The target is sporulation protein YabP from a Bacillota bacterium: MAESKIPGTEHKLVLLNQEQMDLSGISRVESFNPEEILLETSLGLLTIKGEGLDMHNLNLERGVVEIAGLVTEIRYSERTAGKRSILEKIFR

The starting nanobody, numbered sequentially along its chain, is: QVQLQESGGGLVQAGGSLRLSCAASGNTFGIDIMGWYRQAPGKEREFVAAIFDGDNTSYADSVKGRFTISRDNAKNTVYLQMNSLKPEDTAVYYCASLNIDYWGQGTQVTVSS

The predicted pose of the binder on its target:
């Protein structure tokens, strides 16, 4: 279990009936298509896979995302540093 | 720096249509994912629509089926086609990068009954 319960900065994921997901602590949307959503959270990268996925509320000022569609996988991983490094090199 | 300029707002009768444009200029790094938000007086700014790579789009439930987001990458311009407008669509509409790195100044849309 992650040590993410420190007050003041909190990532939550609530999944209802495998079809509605409410998220907090989201800082960026890295990518989206109806089969895969990649989000940056306060704790690392979050991959959501599914079918017919759609983000119907996206308030990054508050770090809130609401997703509909059939969710088949939820995976946390380390952020891929190479993607940022490549962009920095291109724009140097 | 990136500059986002909205246009196309105005006064329209309920049931009417408007097309908003958002032209991006300057350093366009970070505008690959774009969206429209709106804020009515006394309300929080709310999500309207977003466009992602590969023409993938997302819409708030309140506008789905009535609004269409699109873009022309050659012109660095994002569009919001608003059909079947209702008085509750009255708001200042903002173009933004989806990750909220850059905002436009907003364009007023007023729908009269």
């Amino acid at each position: 279990m992650a040590e993410s319960k420190i007050p003041g900065t909190e990532h939550k994921l609530v999944l209802l009936n495998q079809e509605q997901m409410d998220l907090s602590g989201i800082s960026r949307v890295e990518s989206f298509n109806p089969e895969e959503i990649l989000l940056e959270t306060s704790l690392g990268l979050l991959t959501i896979k599914g079918e017919g996925l759609d983000m119907h509320n996206l308030n990054l000022e508050r770090g809130v995302v609401e997703i509909a569609g059939l969710v088949t996988e939820i995976r946390y991983s380390e952020r891929t540093a190479g993607k940022r490094s490549i962009l920095e090199k291109i724009f140097r | 720096q990136v500059q986002l300029q909205e246009s196309g707002g105005g006064l329209v009768q309920a049931g009417g249509s408007l097309r908003l444009s958002c032209a991006a200029s300057g350093n366009t790094f970070g505008i690959d994912i774009m969206g429209w938000y709106r804020q009515a007086p006394g309300k929080e700014r709310e999500f309207v629509a977003a466009i992602f790579d590969g023409d993938n789009t997302s819409y708030a439930d309140s506008v789905k089926g009535r609004f269409t987001i699109s873009r022309d990458n050659a012109k660095n311009t994002v569009y919001l086609q608003m059909n079947s407008l209702k008085p509750e669509d009255t708001a200042v509409y903002y173009c933004a990068s989806l990750n909220i790195d850059y905002w436009g100044q907003g364009t007023q849309v007023t729908v009269s009954s």

Every structure and binding effect described here is a computed prediction rather than a measurement.

## Trial 1: Positions 29, 33, 57 and 98

Could F29Y+I33F+T57I+L98V boost binding to YabP? No, predicted binding falls sharply, and the starting design remains the parent, the best design so far. In that design, binder F29 rests against target F91 and binder L98 against target V29 and L58, while binder I33 and T57 only graze the surface. The variant cannot be placed reliably on the target, and no single mutation can take the blame.

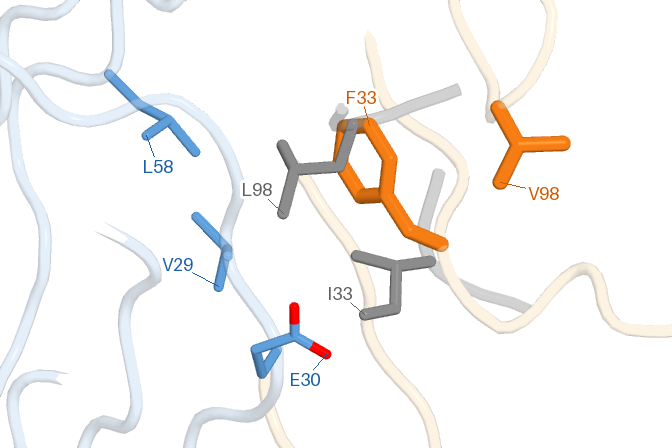
I33F and L98V are overlaid on the parent's pose, with old side chains in gray, new ones in orange, and target V29, E30 and L58 in blue. Only one of the repeated predictions is pictured each time, with dashes for its possible hydrogen bonds; some don't hold up in repeat predictions, and the text doesn't count them.

## Trial 2: Position 52

Does F52L raise, lower or preserve binding? It lowers predicted binding greatly. In the parent, F52 of CDR2 packs against target F32 and M55; with leucine, no dependable complex emerges. Leucine is also hydrophobic, so the size or flat face of the ring probably matters.

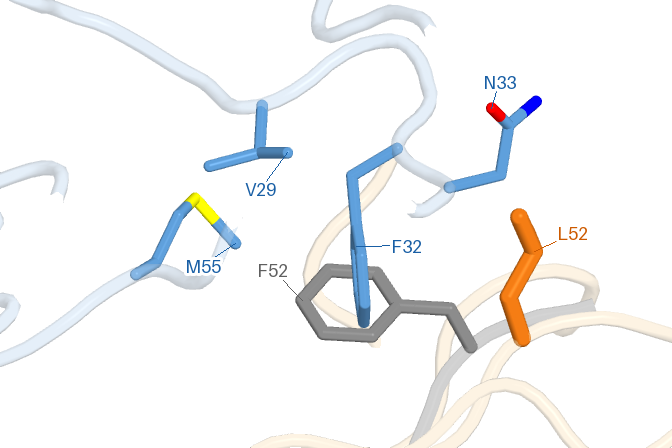
F52L is shown with target V29, F32, N33 and M55.

## Trial 3: Position 57

Does T57N favor binding or disfavor it? It disfavors it in the prediction. Binder T57, in CDR2, brushes target F32 and D54, and asparagine keeps only the glancing contact with F32. Such marginal contacts do not explain the loss well.

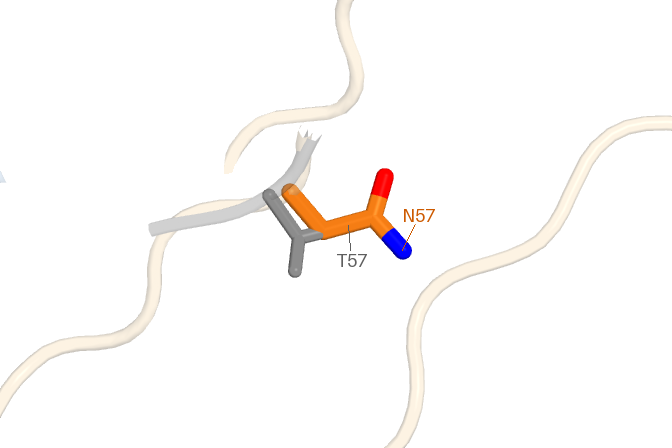
T57N is shown with no target residue near enough to draw.

## Trial 4: Position 29

How should F29S rank against the parent? Below it in predicted binding. The ring of F29 in CDR1 lies against target F91, whereas the small, polar serine finds no lasting partner. Packing also disappears between binder N99 and target R28, and between binder W103 and target E61, suggesting that the ring helps seat the wider interface.

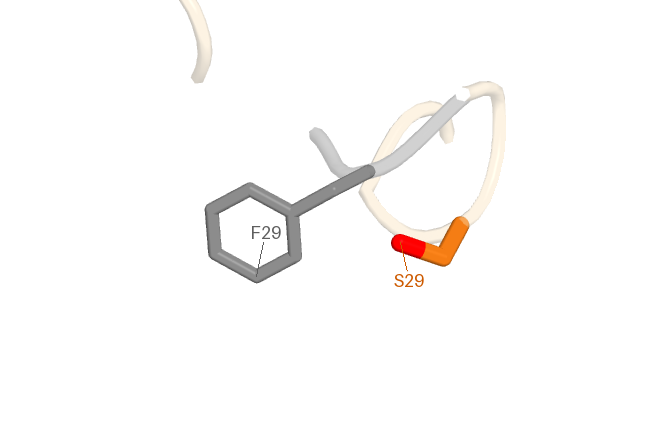
F29S is shown with the old binder overlaid on the new pose.

## Trial 5: Position 98

Would L98M count as an affinity-maturing mutation? No, it is expected to erode affinity. L98 in CDR3 touches both V29 and L58 of the target, but methionine keeps only L58. Its flexible, unbranched chain may fit this hydrophobic patch less snugly.

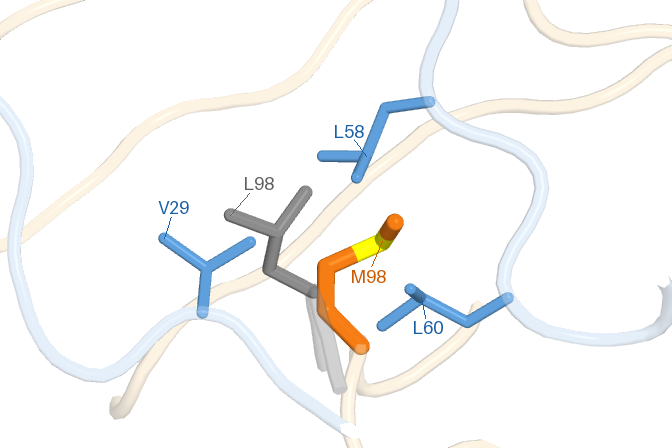
L98M is shown with target V29, L58 and L60.

## Trial 6: Position 99

Might N99Y make this a weaker binder? Yes, it is predicted to be far weaker. N99 in CDR3 hydrogen-bonds to the backbone of target V29 and lies against target R28 and L60. The variant's placement is uncertain, but a bulky tyrosine probably cannot reproduce the close approach of that short amide.

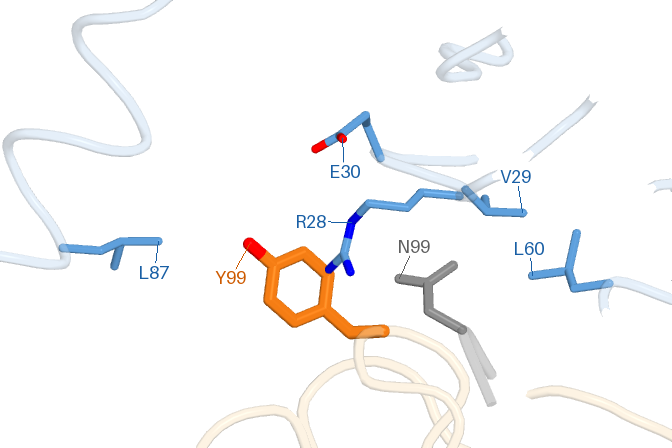
N99Y is overlaid on the parent's pose near target R28, V29, E30 and L60.

## Trial 7: Position 59

Could Y59R strengthen binding? Yes, it is predicted to, and this variant becomes the parent. Y59 in CDR2 only skims target D54, M55 and H56, whereas arginine forms a salt bridge with D54. That charge pair seems to outweigh the costs: binder S58 and K64 lose their bonds to target D54, and binder D101 comes near the similarly negative target E61.

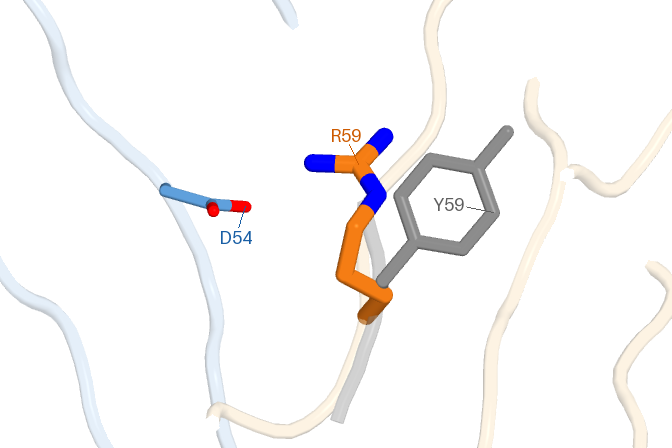
Y59R is shown with target D54.

## Trial 8: Position 98

Does L98P raise binding, lower it or leave it alone? It lowers computed binding steeply. Binder L98 leans on target L58 in this parent, and the proline variant yields no trustworthy arrangement. Proline shortens the side chain's reach and restricts the backbone, either of which could unsettle CDR3 in this setting.

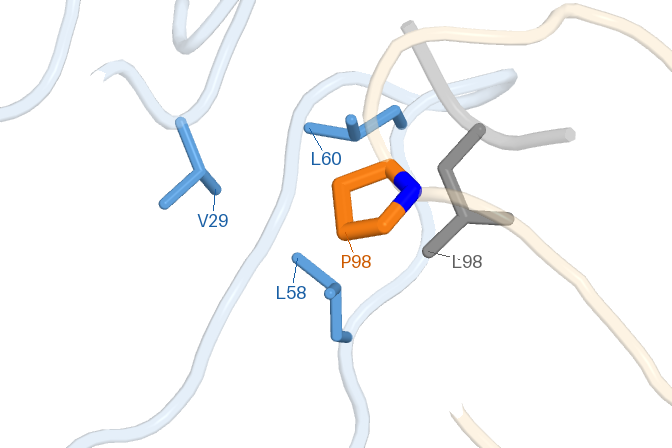
L98P is shown with target V29, L58 and L60.

## Trial 9: Positions 32, 33, 58 and 98

Does D32E+I33F+S58A+L98P favor binding or disfavor it? It favors it in the prediction, and all four mutations pass into the new parent.

The binder shifts on the target. In CDR1, D32 has no stable partner, but the longer E32 reaches target R28 for a salt bridge, despite nearing the negative target E30. Binder F33 keeps isoleucine's contact with target V29 and adds target L58. Binder A58 still sits against target M55, though without serine's hydrogen bond to that residue's backbone. Binder position 98, now proline, moves from target L58 to L60.

Notice that L98P alone is damaging. Perhaps F33 takes over the covering of target L58 and so makes proline acceptable, but this trial cannot apportion the credit.

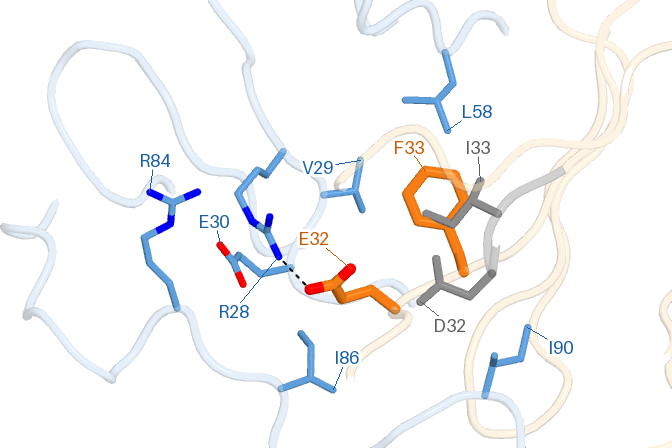
I33F and D32E are shown with target residues including R28, V29, E30 and L58.

## Trial 10: Positions 33, 53, 55 and 99

Where should F33A+D53S+D55G+N99D rank against the parent? Far below it in predicted binding, with no reliable complex to inspect. In the parent, binder F33 covers target V29 and L58, binder D53 touches target E88 and pairs with target R92, and binder N99 bonds to the target backbone. Only binder D55 lacks a steady partner. Several interactions are at risk together, so the cause stays unresolved.

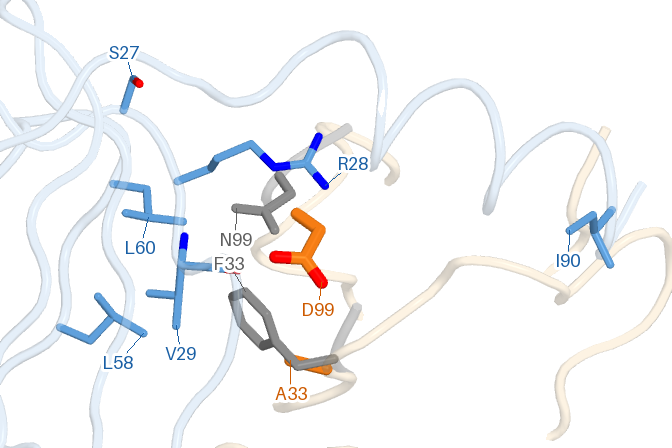
N99D and F33A are shown with target residues including R28, V29, L58 and L60.

## Trial 11: Position 58

Would A58L mature the binder's affinity? No, predicted affinity erodes badly. The methyl group of binder A58 sits against target M55, and the leucine variant cannot be positioned with confidence. There may be too little room for a larger side chain.

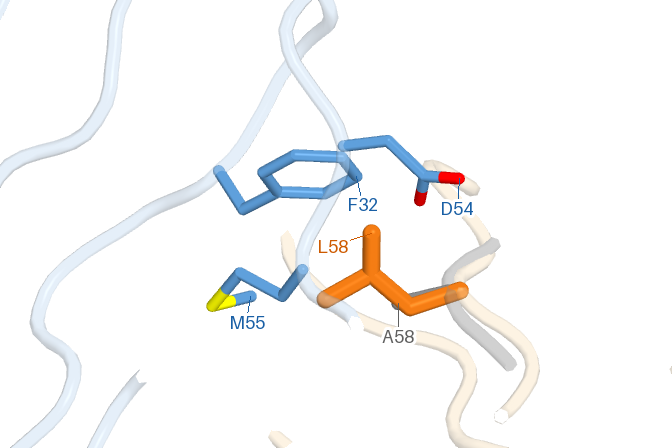
A58L is overlaid on the parent's pose near target F32, D54 and M55.

## Trial 12: Position 52

Might F52L weaken binding in the present parent? Yes, the prediction is much weaker binding. Binder F52 now contacts target V29 as well as F32 and M55, and leucine again leaves the complex ill-defined. The same result in two backgrounds strengthens the case for an aromatic ring.

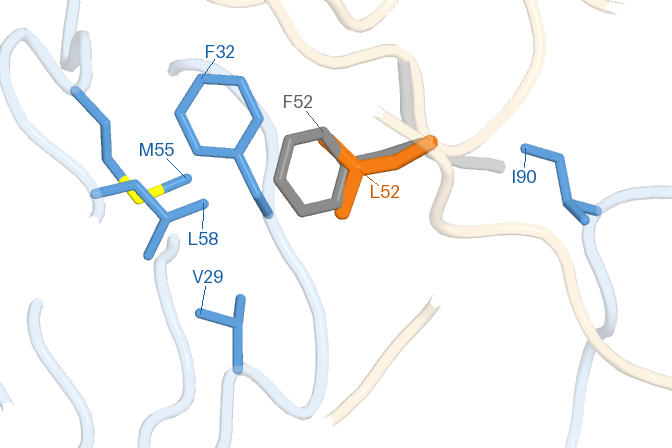
F52L is overlaid on the parent's pose near target V29, F32 and M55.

## Trial 13: Position 98

Could P98W boost binding? No, it is expected to reduce binding severely. Binder P98 nestles against target L60, while tryptophan gives no convincing fit. Its large rings may crowd the site, or the loop may now rely on proline's rigidity.

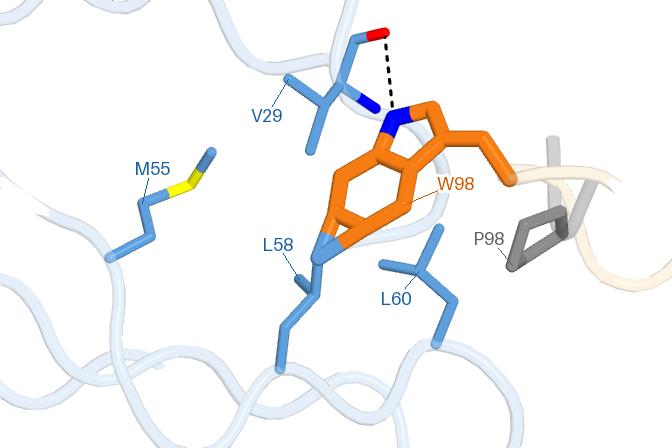
P98W is shown with target V29, M55, L58 and L60.

## Trial 14: Position 58

Does A58S raise, lower or preserve binding? It lowers modelled binding greatly, leaving the binder's placement unclear. This mutation restores the starting residue, so it isolates the value of alanine in this parent. Serine hydrogen-bonds to the target in earlier parents, but the shifted interface seems to prefer a small nonpolar group against target M55.

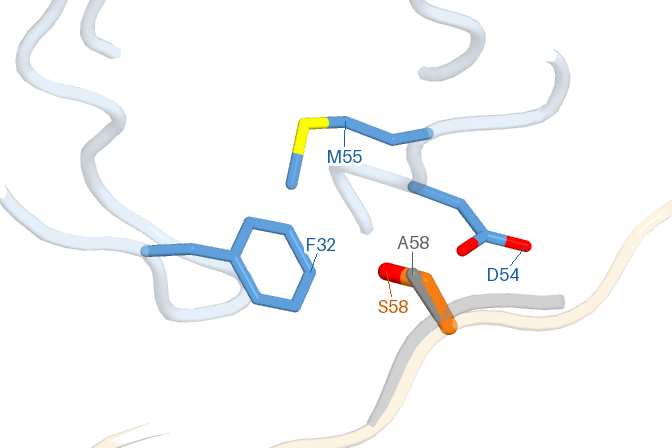
A58S is overlaid on the parent's pose near target F32, D54 and M55.

## Trial 15: Position 52

Does F52V favor binding or disfavor it? It strongly disfavors predicted binding, and no credible complex results. Valine is smaller even than leucine and presumably cannot span target V29, F32 and M55 as phenylalanine does.

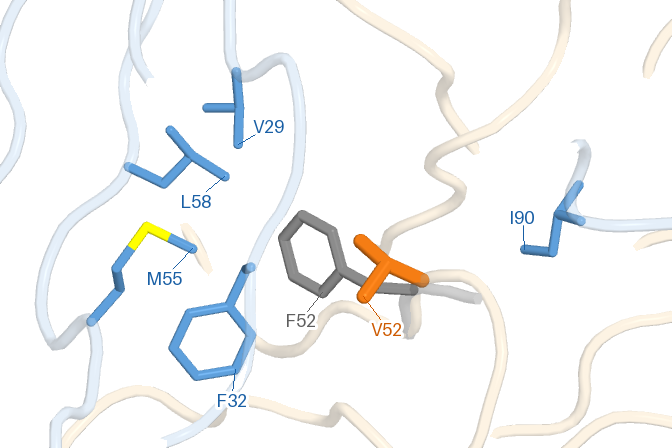
F52V is overlaid on the parent's pose near target V29, F32 and M55.

## Trial 16: Position 33

How should F33V rank against the parent? Far below it in computed binding. Binder F33 bridges target V29 and L58, whereas the valine variant has no well-defined position on the target. Hydrophobic character alone appears insufficient without the reach of the ring.

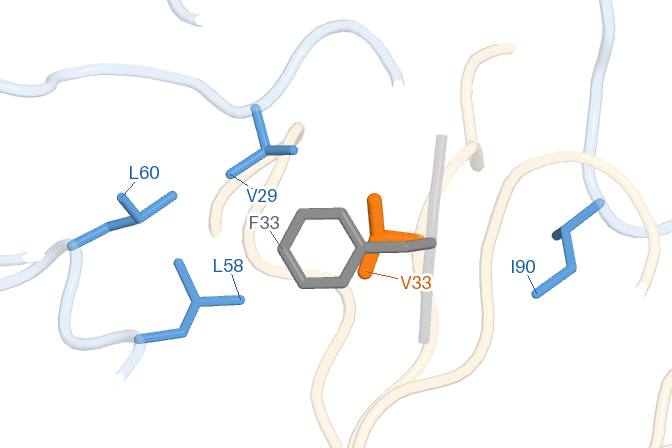
F33V is overlaid on the parent's pose near target V29, L58, L60 and I90.

## Trial 17: Position 99

Would N99T be an affinity-maturing mutation? No, predicted affinity drops heavily. Binder N99 lies along target R28 and hydrogen-bonds to the backbone of target V29. Threonine's contacts cannot be read with confidence, but its shorter, branched side chain probably cannot put a polar group in the same place.

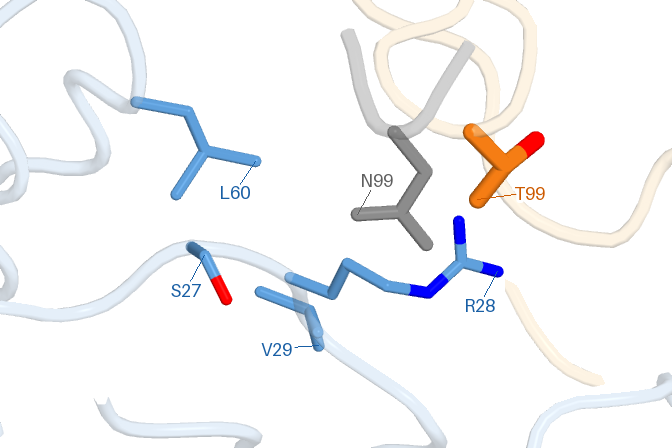
N99T is overlaid on the parent's pose near target S27, R28, V29 and L60.

## Trial 18: Position 55

Might D55G make this a weaker binder? No, it is in fact predicted to be stronger, and the mutation is kept. Neither aspartate nor glycine at this CDR2 position holds a steady target contact, so the effect looks indirect. Elsewhere, binder E32 gains packing against target E30, binder R45 gains a backbone hydrogen bond to target N59, and the salt bridge from binder R59 to target D54 reappears. Glycine may let the loop turn with less strain.

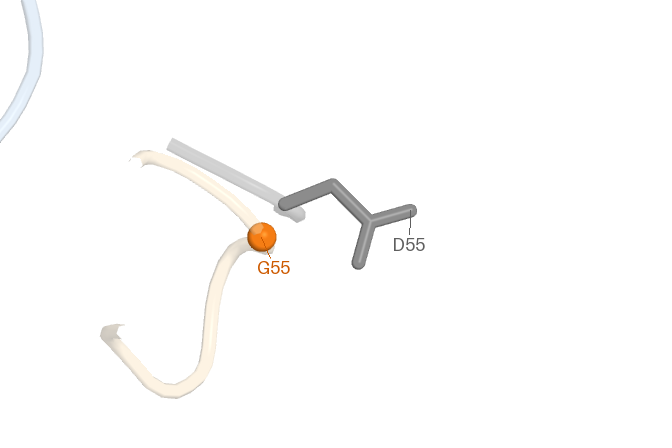
D55G is shown with no target residue near enough to draw.

## What YabP wants from a binder

The best design carries D32E+I33F+D55G+S58A+Y59R+L98P and ranks far above the start in predicted binding, with a confidently modelled interface: QVQLQESGGGLVQAGGSLRLSCAASGNTFGIEFMGWYRQAPGKEREFVAAIFDGGNTARADSVKGRFTISRDNAKNTVYLQMNSLKPEDTAVYYCASPNIDYWGQGTQVTVSS

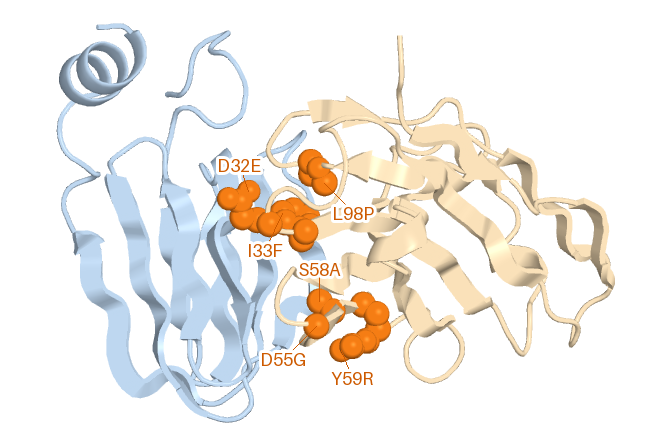
The whole final complex shows the target in pale blue, the binder in pale orange, and side chains that differ from the start as orange spheres.

The predictions favor aromatic rings at binder positions 33 and 52, covering the hydrophobic surface of target V29, F32, M55, L58 and L60. Beside them, they favor a small nonpolar alanine at 58 and an asparagine at 99 that bonds to the target backbone. Proline at 98 is favored only in the company of other mutations, and glycine at 55 seems to help indirectly.

Around this core, the favored design pairs opposite charges: binder R59 with target D54, binder E32 with target R28, binder E44 with target R62, and binder R45 with target E61. Of these, only R59 is tested by a single mutation. Framework residues Y37, F47 and W103 also contact the target but are never varied.

The predictions argue against shrinking the rings at 33 or 52, putting leucine or serine at 58 in the final setting, introducing tryptophan at 98, or exchanging N99 for tyrosine or threonine. Serine at 29 is also disfavored in the starting design. These preferences can depend on the neighbors, since a mutation that harms predicted binding alone may still belong to a better combination.